A nanobody against a Spirosoma DNA polymerase beta domain protein

The surface covered by the nanobody was a mostly helical patch on a DNA polymerase beta domain protein region from Spirosoma. It combined small nonpolar side chains (valine, proline and alanine) with a stretch bearing tyrosine, glutamine, asparagine, methionine and aspartate. All structures were computed, and each ranking reflects a model's prediction for that variant's interface, with nothing measured.

Target sequence: MTDEQFLQAVKRQVCELDPQAEVWLFGSRARGDARDDSDWDFFVLTDKPVNWTYKRQLRDHLYDVGFNTNHIISTIIQSTKDVPFLAATDLYQNVMDEGKRL

Starting nanobody: EVQLVESGGGLVQPGGSLRLSCAASGFTYGSYADSWVRQAPGKGLEWVSYILGPEGYTNYADSVKGRFTISRDNSKNTLYLQMNSLRAEDTASYYCARATRDVKGKLVWGQGTLVTVSS

Here is the predicted structure of the unmutated complex.
Amino acid sequence: MTDEQFLQAVKRQVCELDPQAEVWLFGSRARGDARDDSDWDFFVLTDKPVNWTYKRQLRDHLYDVGFNTNHIISTIIQSTKDVPFLAATDLYQNVMDEGKRL
Amino acid sequence: EVQLVESGGGLVQPGGSLRLSCAASGFTYGSYADSWVRQAPGKGLEWVSYILGPEGYTNYADSVKGRFTISRDNSKNTLYLQMNSLRAEDTASYYCARATRDVKGKLVWGQGTLVTVSS
Repeated sequence: MTDEQFLQAVKRQVCELDPQAEVWLFGSRARGDARDDSDWDFFVLTDKPVNWTYKRQLRDHLYDVGFNTNHIISTIIQSTKDVPFLAATDLYQNVMDEGKRL
Repeated sequence: EVQLVESGGGLVQPGGSLRLSCAASGFTYGSYADSWVRQAPGKGLEWVSYILGPEGYTNYADSVKGRFTISRDNSKNTLYLQMNSLRAEDTASYYCARATRDVKGKLVWGQGTLVTVSS
């Protein structure tokens, strides 16, 4: 599975859970300076309540993709309702500047 | 200096419409998010709507969905809020806010424009 095929599989699984979610790849994999053992960092924006149930369901949807590729998937999940506040943070701005929207 | 200036508020009857404008000046960096926030008399701030980045993804508070529309004219550096089917509970001071690298770690705010919905 190529990196692009992996990214599309991640997007597909997120969208199965949450068709309206927005997903970015960020961090070293998006910058192009990742080591072979670097995590694959994803930023997820959702209209749904961000609670334990949602996080569990997303993790379950991504389990097979991460296992079958031997990729460590890390997610940061945020509500779209928090964006006016989050948009001033370095994390959000770095995701938007150097991330890849899937 | 970066600046946001709202206009277009006023007195309107229930069921009426208003269009708010937010003129931006002095910014050298792009916007990560532009938003409208309102404060009813004696209440806290309530986020009304936002528009994200250059792609223009929009979202709305449940209380205004279907009635309000956020938009942005980049050639005029202006953010808009079209408010239709106005109700008494929409009475508030309306502020625009921008997240940008021009000001690290905090939003840039306008001074606000008052909208009064009354018979």

Numbering runs sequentially along each chain and follows no antibody scheme. Substituted residues always belong to the binder, and the residues they touched belong to the target. Each round was built on, and compared with, the best variant so far, called the working design.

1. Glutamate 55 was changed to glycine, and leucine 107 to threonine. Glu55, in the CDR2 loop, had grazed target Arg101, while Leu107, in CDR3, had rested on Pro84. The variant ranked far lower than the starting design. It had no reliable predicted placement on the target, and the effects of the two substitutions could not be separated.

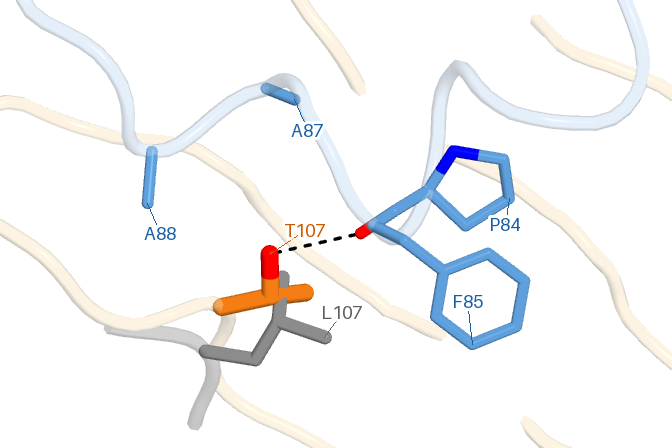
Leucine 107 to threonine near target Pro84 and Ala88, with the old side chain gray, the new one orange and target residues blue. Each close-up shows one of several predicted models, with close polar atoms joined by dashes; some don't hold up in repeat predictions, and the text doesn't count them.

2. This round combined tyrosine 50 to leucine in CDR2 with alanine 99 to glutamine and lysine 104 to histidine in CDR3. Tyr50 had hydrogen-bonded to the Thr80 backbone and lain against Thr80, Val83 and Pro84; Ala99 had met Ala87, and Lys104 had brushed Asp90. The result ranked much lower. No dependable complex emerged, perhaps partly because leucine lacks tyrosine's broad ring and hydrogen-bonding group.

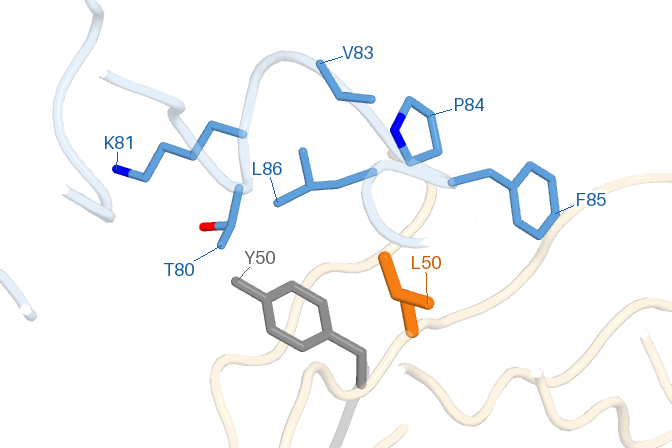
Tyrosine 50 to leucine beside target Thr80, Val83 and Pro84.

3. The only substitution was tyrosine 32 to phenylalanine, in CDR1. Tyr32 had nestled against Tyr92, Gln93, Met96 and Asp97, with a hydrogen bond to Asp97. The ranking fell sharply, and the binder's position became uncertain. Since phenylalanine lacks only the hydroxyl, this version of the interface probably depended on that hydrogen bond.

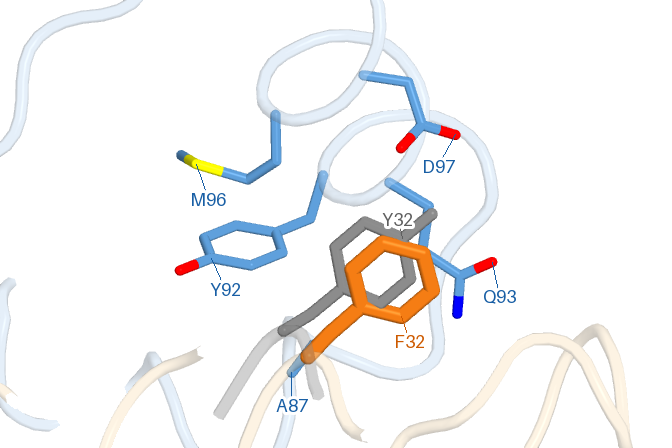
Tyrosine 32 to phenylalanine among target Tyr92, Gln93, Met96 and Asp97.

4. Tyrosine 32 to lysine was paired with arginine 101 to leucine in CDR3. Both old residues had touched Gln93 and Asp97, with binder Arg101 forming a salt bridge to Asp97 and a hydrogen bond to Asn94. This pair ranked far below the working design. The model could not settle on an arrangement, plausibly because an aromatic ring and a charge pair were removed from the same helix face.

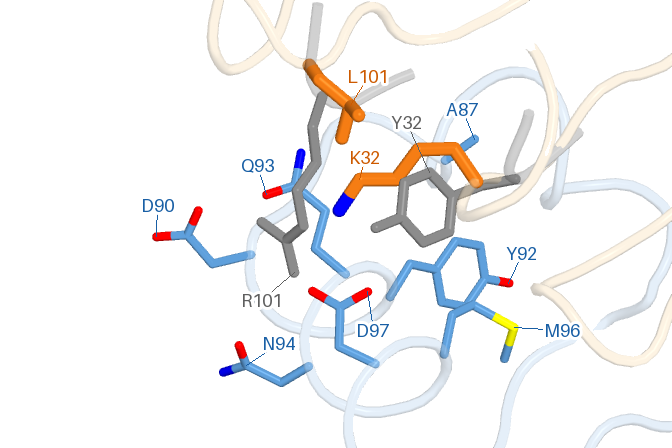
Tyrosine 32 to lysine and arginine 101 to leucine, facing target Gln93, Asn94 and Asp97.

5. Three loops changed together: tyrosine 32 to histidine, asparagine 59 to lysine and leucine 107 to isoleucine. Tyr32 had bonded to Asp97, Asn59 in CDR2 had hydrogen-bonded to Asp47 and Thr80, and Leu107 had leaned on Pro84. A much lower ranking followed, leaving the starting design in place. There were no trustworthy new contacts to show which substitution mattered.

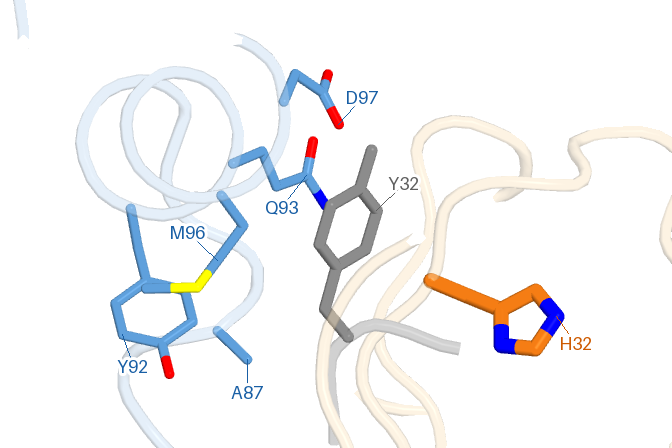
Tyrosine 32 to histidine near target Tyr92, Met96 and Asp97.

6. In CDR2, leucine 52 was changed to tryptophan. The leucine had contacted only Val83. This variant ranked higher and became the working design. Trp52 kept Val83 and reached Trp24 and Leu45, suggesting that its large ring covered nonpolar surface beyond leucine's reach. Elsewhere, binder Glu55 settled against target Arg101 and binder Tyr57 against Glu22, while binder Ser35 and Leu107 eased away from Pro84 and binder Asn59 lost its bond to Asp47.

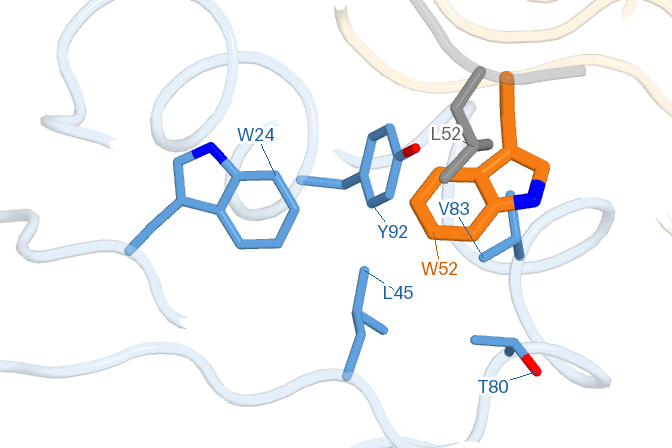
Leucine 52 to tryptophan beside target Trp24, Leu45 and Val83.

7. The substitutions were tyrosine 29 to histidine, tryptophan 52 back to leucine and glutamate 55 to glycine. Tyr29, in CDR1, had made no consistent contact; Trp52 had covered Trp24, Leu45 and Val83; and Glu55 had formed a salt bridge with target Arg101. The combination ranked lower. Leu52 only skimmed Val83 and Tyr92, and neither His29 nor Gly55 held a steady contact, so the lost packing and charge pair were the likeliest causes.

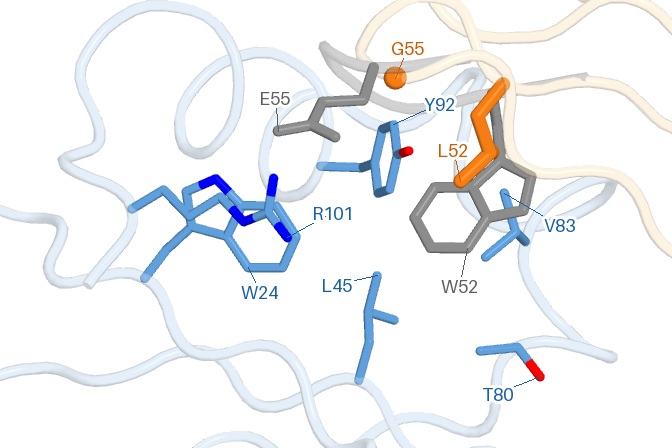
Tryptophan 52 to leucine and glutamate 55 to glycine, with target Trp24, Leu45, Val83 and Arg101.

8. Tyrosine 32 to phenylalanine was tried with tyrosine 50 to tryptophan and asparagine 59 to glutamine. Tyr32 had hydrogen-bonded to Asp97, Tyr50 had bonded to the Thr80 backbone while covering Val83 and Pro84, and Asn59 had scarcely reached Thr80. Together they ranked higher, and all three were carried forward. Phe32 kept its packing without the Asp97 bond, Trp50 preserved the backbone bond and added Lys81, and the longer Gln59 hydrogen-bonded to Thr80. Binder Trp52 gained a bond to Glu22 but left Leu45, and binder Arg101 gained one to the Gln93 backbone. Given round 3, the stronger predicted contacts of CDR2 may have made the hydroxyl at position 32 dispensable, although no single substitution could be credited.

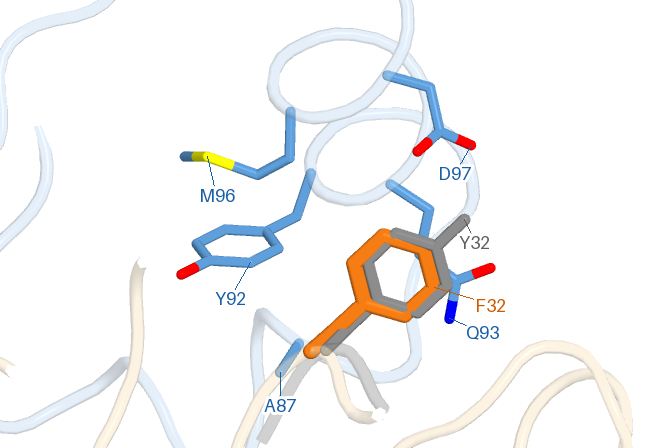
Tyrosine 32 to phenylalanine against target Tyr92, Gln93, Met96 and Asp97.

9. Next came tryptophan 52 to arginine and, in CDR3, glycine 105 to phenylalanine. Trp52 had hydrogen-bonded to Glu22 and pressed on Thr80 and Val83, whereas Gly105 had lightly touched Ala88. The variant ranked far lower and could not be placed with confidence. A charge beside Val83 may have been unsuitable, or a ring may not have fitted where glycine had been.

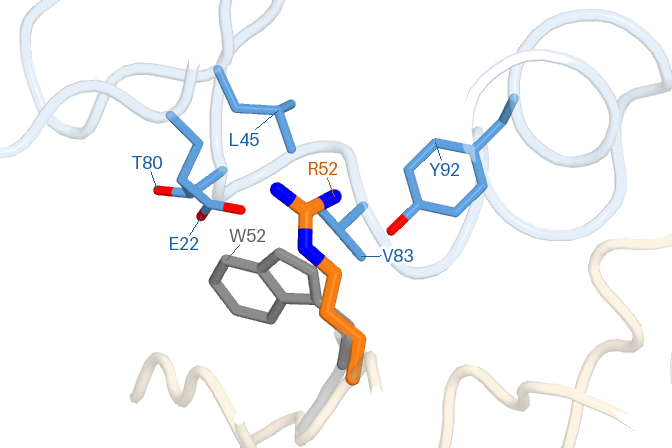
Tryptophan 52 to arginine, overlaid on the earlier design's pose, near target Glu22, Thr80 and Val83.

10. Alanine 33, a CDR1 residue in marginal contact with Val83 and Ala87, was changed to glycine. Removing this one methyl group sent the ranking far lower. Gly33 had no stable contact, and binder Trp52 lost its bond to Glu22. These small differences hardly explained so large a fall, though glycine may have loosened the loop.

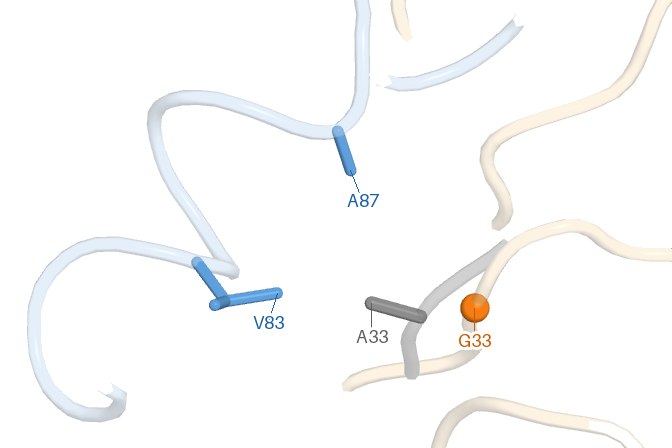
Alanine 33 to glycine next to target Val83 and Ala87.

11. This round brought glutamate 55 to asparagine, tyrosine 57 to tryptophan and alanine 99 to methionine. In CDR2, Glu55 had paired with the charge of target Arg101, and Tyr57 had hydrogen-bonded to that arginine while lying on Glu22. Ala99 had sat against Ala87. The design ranked much lower, with no credible binding geometry. Loss of the salt bridge and crowding by the larger side chains were both possible reasons.

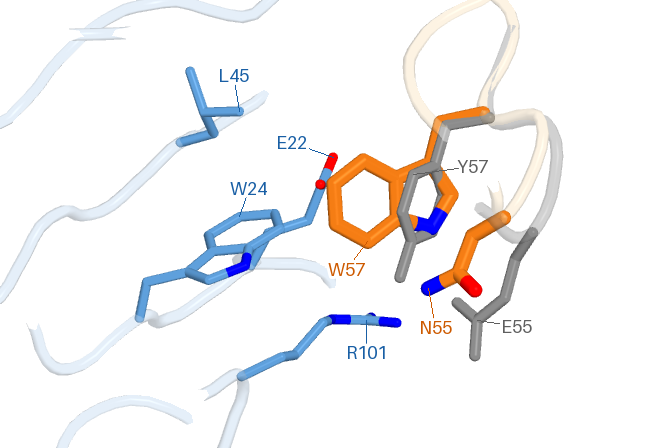
Tyrosine 57 to tryptophan and glutamate 55 to asparagine, overlaid on the earlier design's pose, near target Glu22 and Arg101.

12. Three CDR3 neighbours changed: glycine 105 to proline, lysine 106 to tyrosine and leucine 107 to asparagine. The first two had just reached Ala88, and the third had grazed Pro84. The ranking dropped steeply, and the predicted complex was unreliable. Such faint contacts offered little explanation, but proline's restricted backbone or the loss of a nonpolar leucine might have reshaped the loop.

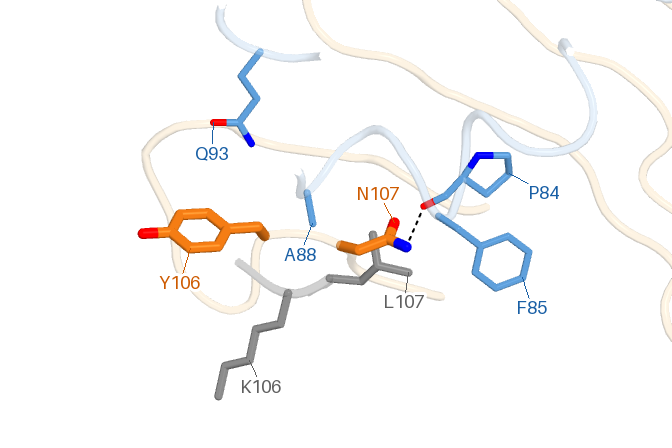
Leucine 107 to asparagine and lysine 106 to tyrosine, with target Pro84, Phe85 and Ala88.

13. Glutamate 55 to asparagine was then made alone. The glutamate had lain against target Arg101 and formed a salt bridge with it. By itself, the substitution ranked far lower and left the binder's placement unresolved. Asparagine is shorter and neutral, so the charge pair probably mattered, in keeping with rounds 7 and 11.

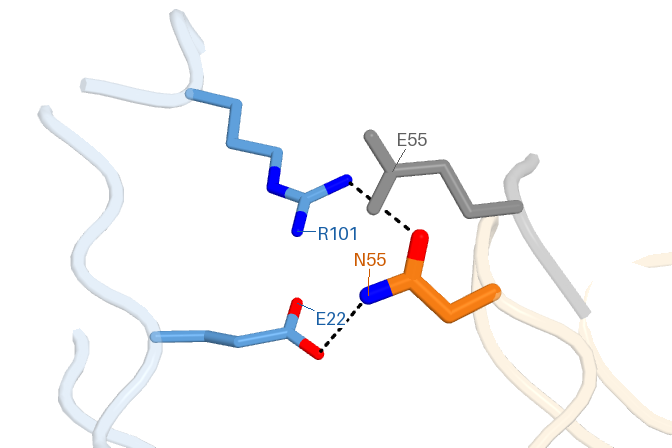
Glutamate 55 to asparagine beside target Glu22 and Arg101.

14. The binder's arginine 101 was changed to threonine. It had lain along Gln93, hydrogen-bonded to that residue's backbone and side chain and to Asn94, and made a salt bridge with Asp97. The threonine variant ranked much lower. No convincing complex was predicted, presumably because a short, neutral side chain could neither span those partners nor complement the aspartate.

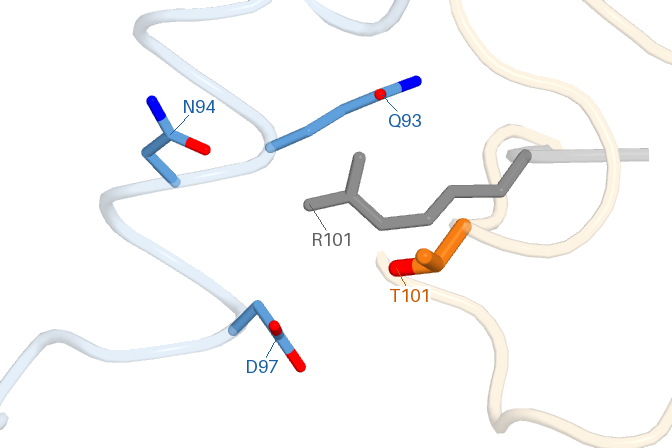
Binder arginine 101 to threonine opposite target Gln93, Asn94 and Asp97.

15. Tyrosine 57 to serine was combined with lysine 106 to glycine. Tyr57 had rested on Glu22 and hydrogen-bonded to target Arg101, while Lys106 had brushed Ala88. The pair ranked higher, and both entered the working design. Ser57 made only glancing contact with Glu22, as Gly106 did with Ala88, so the contacts did not explain the gain. Smaller side chains may have let one or both loops sit more comfortably.

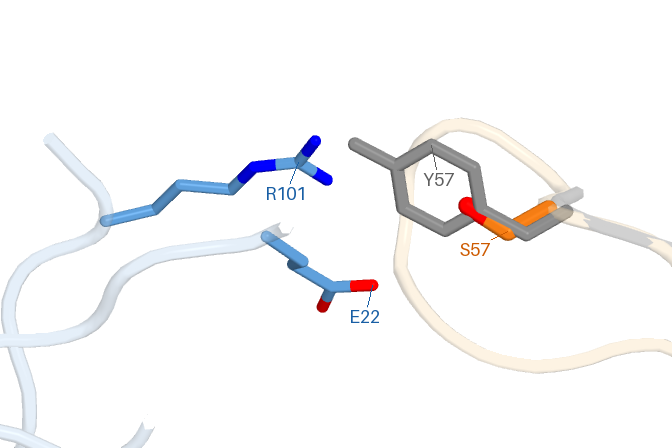
Tyrosine 57 to serine near target Glu22 and Arg101.

16. The substitutions were serine 35 to aspartate in CDR1, serine 57 to arginine and alanine 99 to leucine. The serines had lightly touched Pro84 and Glu22, respectively, and Ala99 had fitted against Ala87. This set ranked far below the working design and gave no dependable pose. An acid near nonpolar Pro84 or extra bulk against Ala87 could have been responsible, though Arg57 could not be excluded.

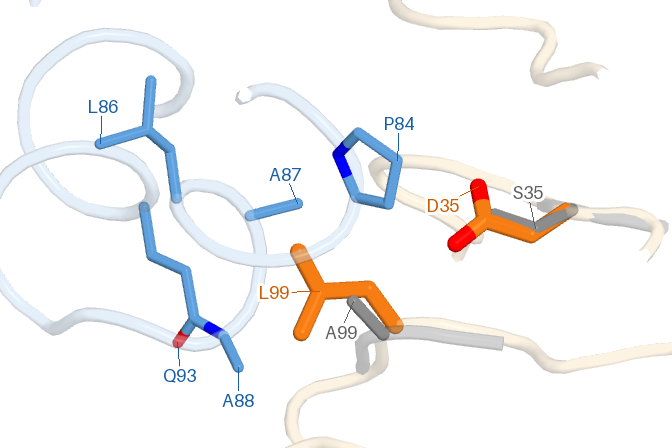
Alanine 99 to leucine and serine 35 to aspartate, overlaid on the earlier design's pose, near target Pro84 and Ala87.

17. Phenylalanine 32 was changed to histidine, and tryptophan 50 back to tyrosine. Phe32 had contacted Tyr92, Gln93, Met96 and Asp97, while Trp50 had bonded to the Thr80 backbone and covered Lys81, Val83 and Pro84. The variant ranked far lower. His32 gained a hydrogen bond to Asp97 but lost Met96, and Tyr50 bonded to the backbones of both Thr80 and Lys81. Binder Gln59 gained packing against Thr80, and binder Arg101 lost a bond to Gln93. The added hydrogen bonds may have been worth less than the nonpolar surface given up.

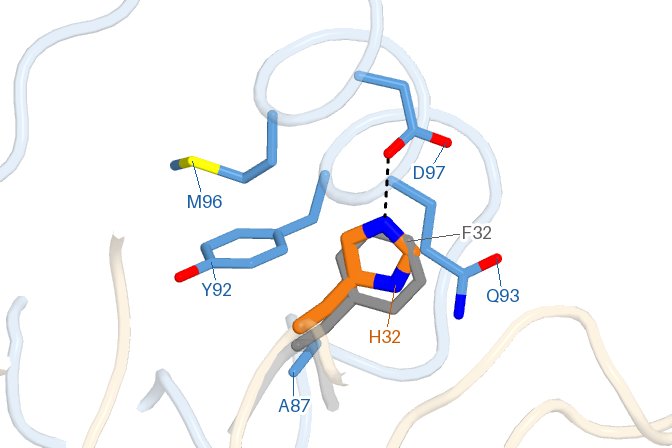
Phenylalanine 32 to histidine among target Tyr92, Gln93, Met96 and Asp97.

The best design overall came from round 15. It carried Phe32, Trp50, Trp52, Ser57, Gln59 and Gly106, ranked far higher than the start and had a confidently predicted interface.

Final nanobody: EVQLVESGGGLVQPGGSLRLSCAASGFTYGSFADSWVRQAPGKGLEWVSWIWGPEGSTQYADSVKGRFTISRDNSKNTLYLQMNSLRAEDTASYYCARATRDVKGGLVWGQGTLVTVSS

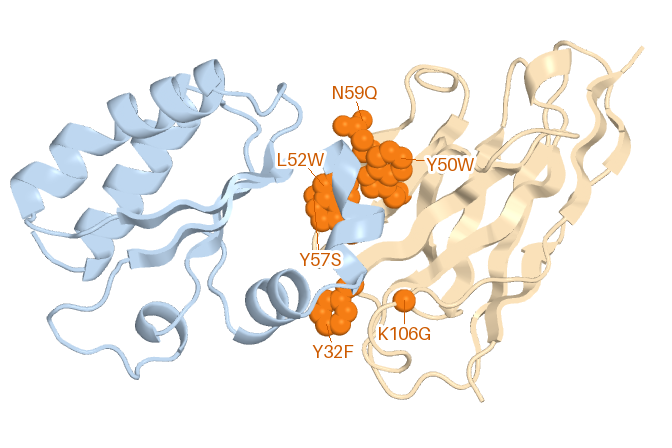
The whole final complex, with the target pale blue, the binder pale orange and side chains that differ from the start as orange spheres.

Against this target, the predictions favored aromatic packing flanked by complementary charges. Binder Trp50 covered Lys81, Val83 and Pro84 and bonded to the Thr80 backbone, while binder Trp52 lay against Leu45, Thr80 and Val83 and bonded to Glu22. Position 32 suited a six-membered aromatic ring against target Tyr92 and Met96, with phenylalanine accepted only alongside the remodelled CDR2. The favored charges were a glutamate at binder position 55 for target Arg101 and an arginine at binder position 101 for target Asp97. In support, binder Gln59 offered an amide to Thr80, framework Trp47 covered Pro84 and Phe85, and binder Ala99 met Ala87.

The predictions argued against removing either salt bridge or placing glycine at binder position 33. Larger residues at 99, histidine or lysine at 32, arginine at 52 and replacements for Gly105 also appeared only in lower-ranked designs, although always together with other substitutions. Small residues at 57 and 106 were favored as a pair, so a higher ranking did not always require more contact.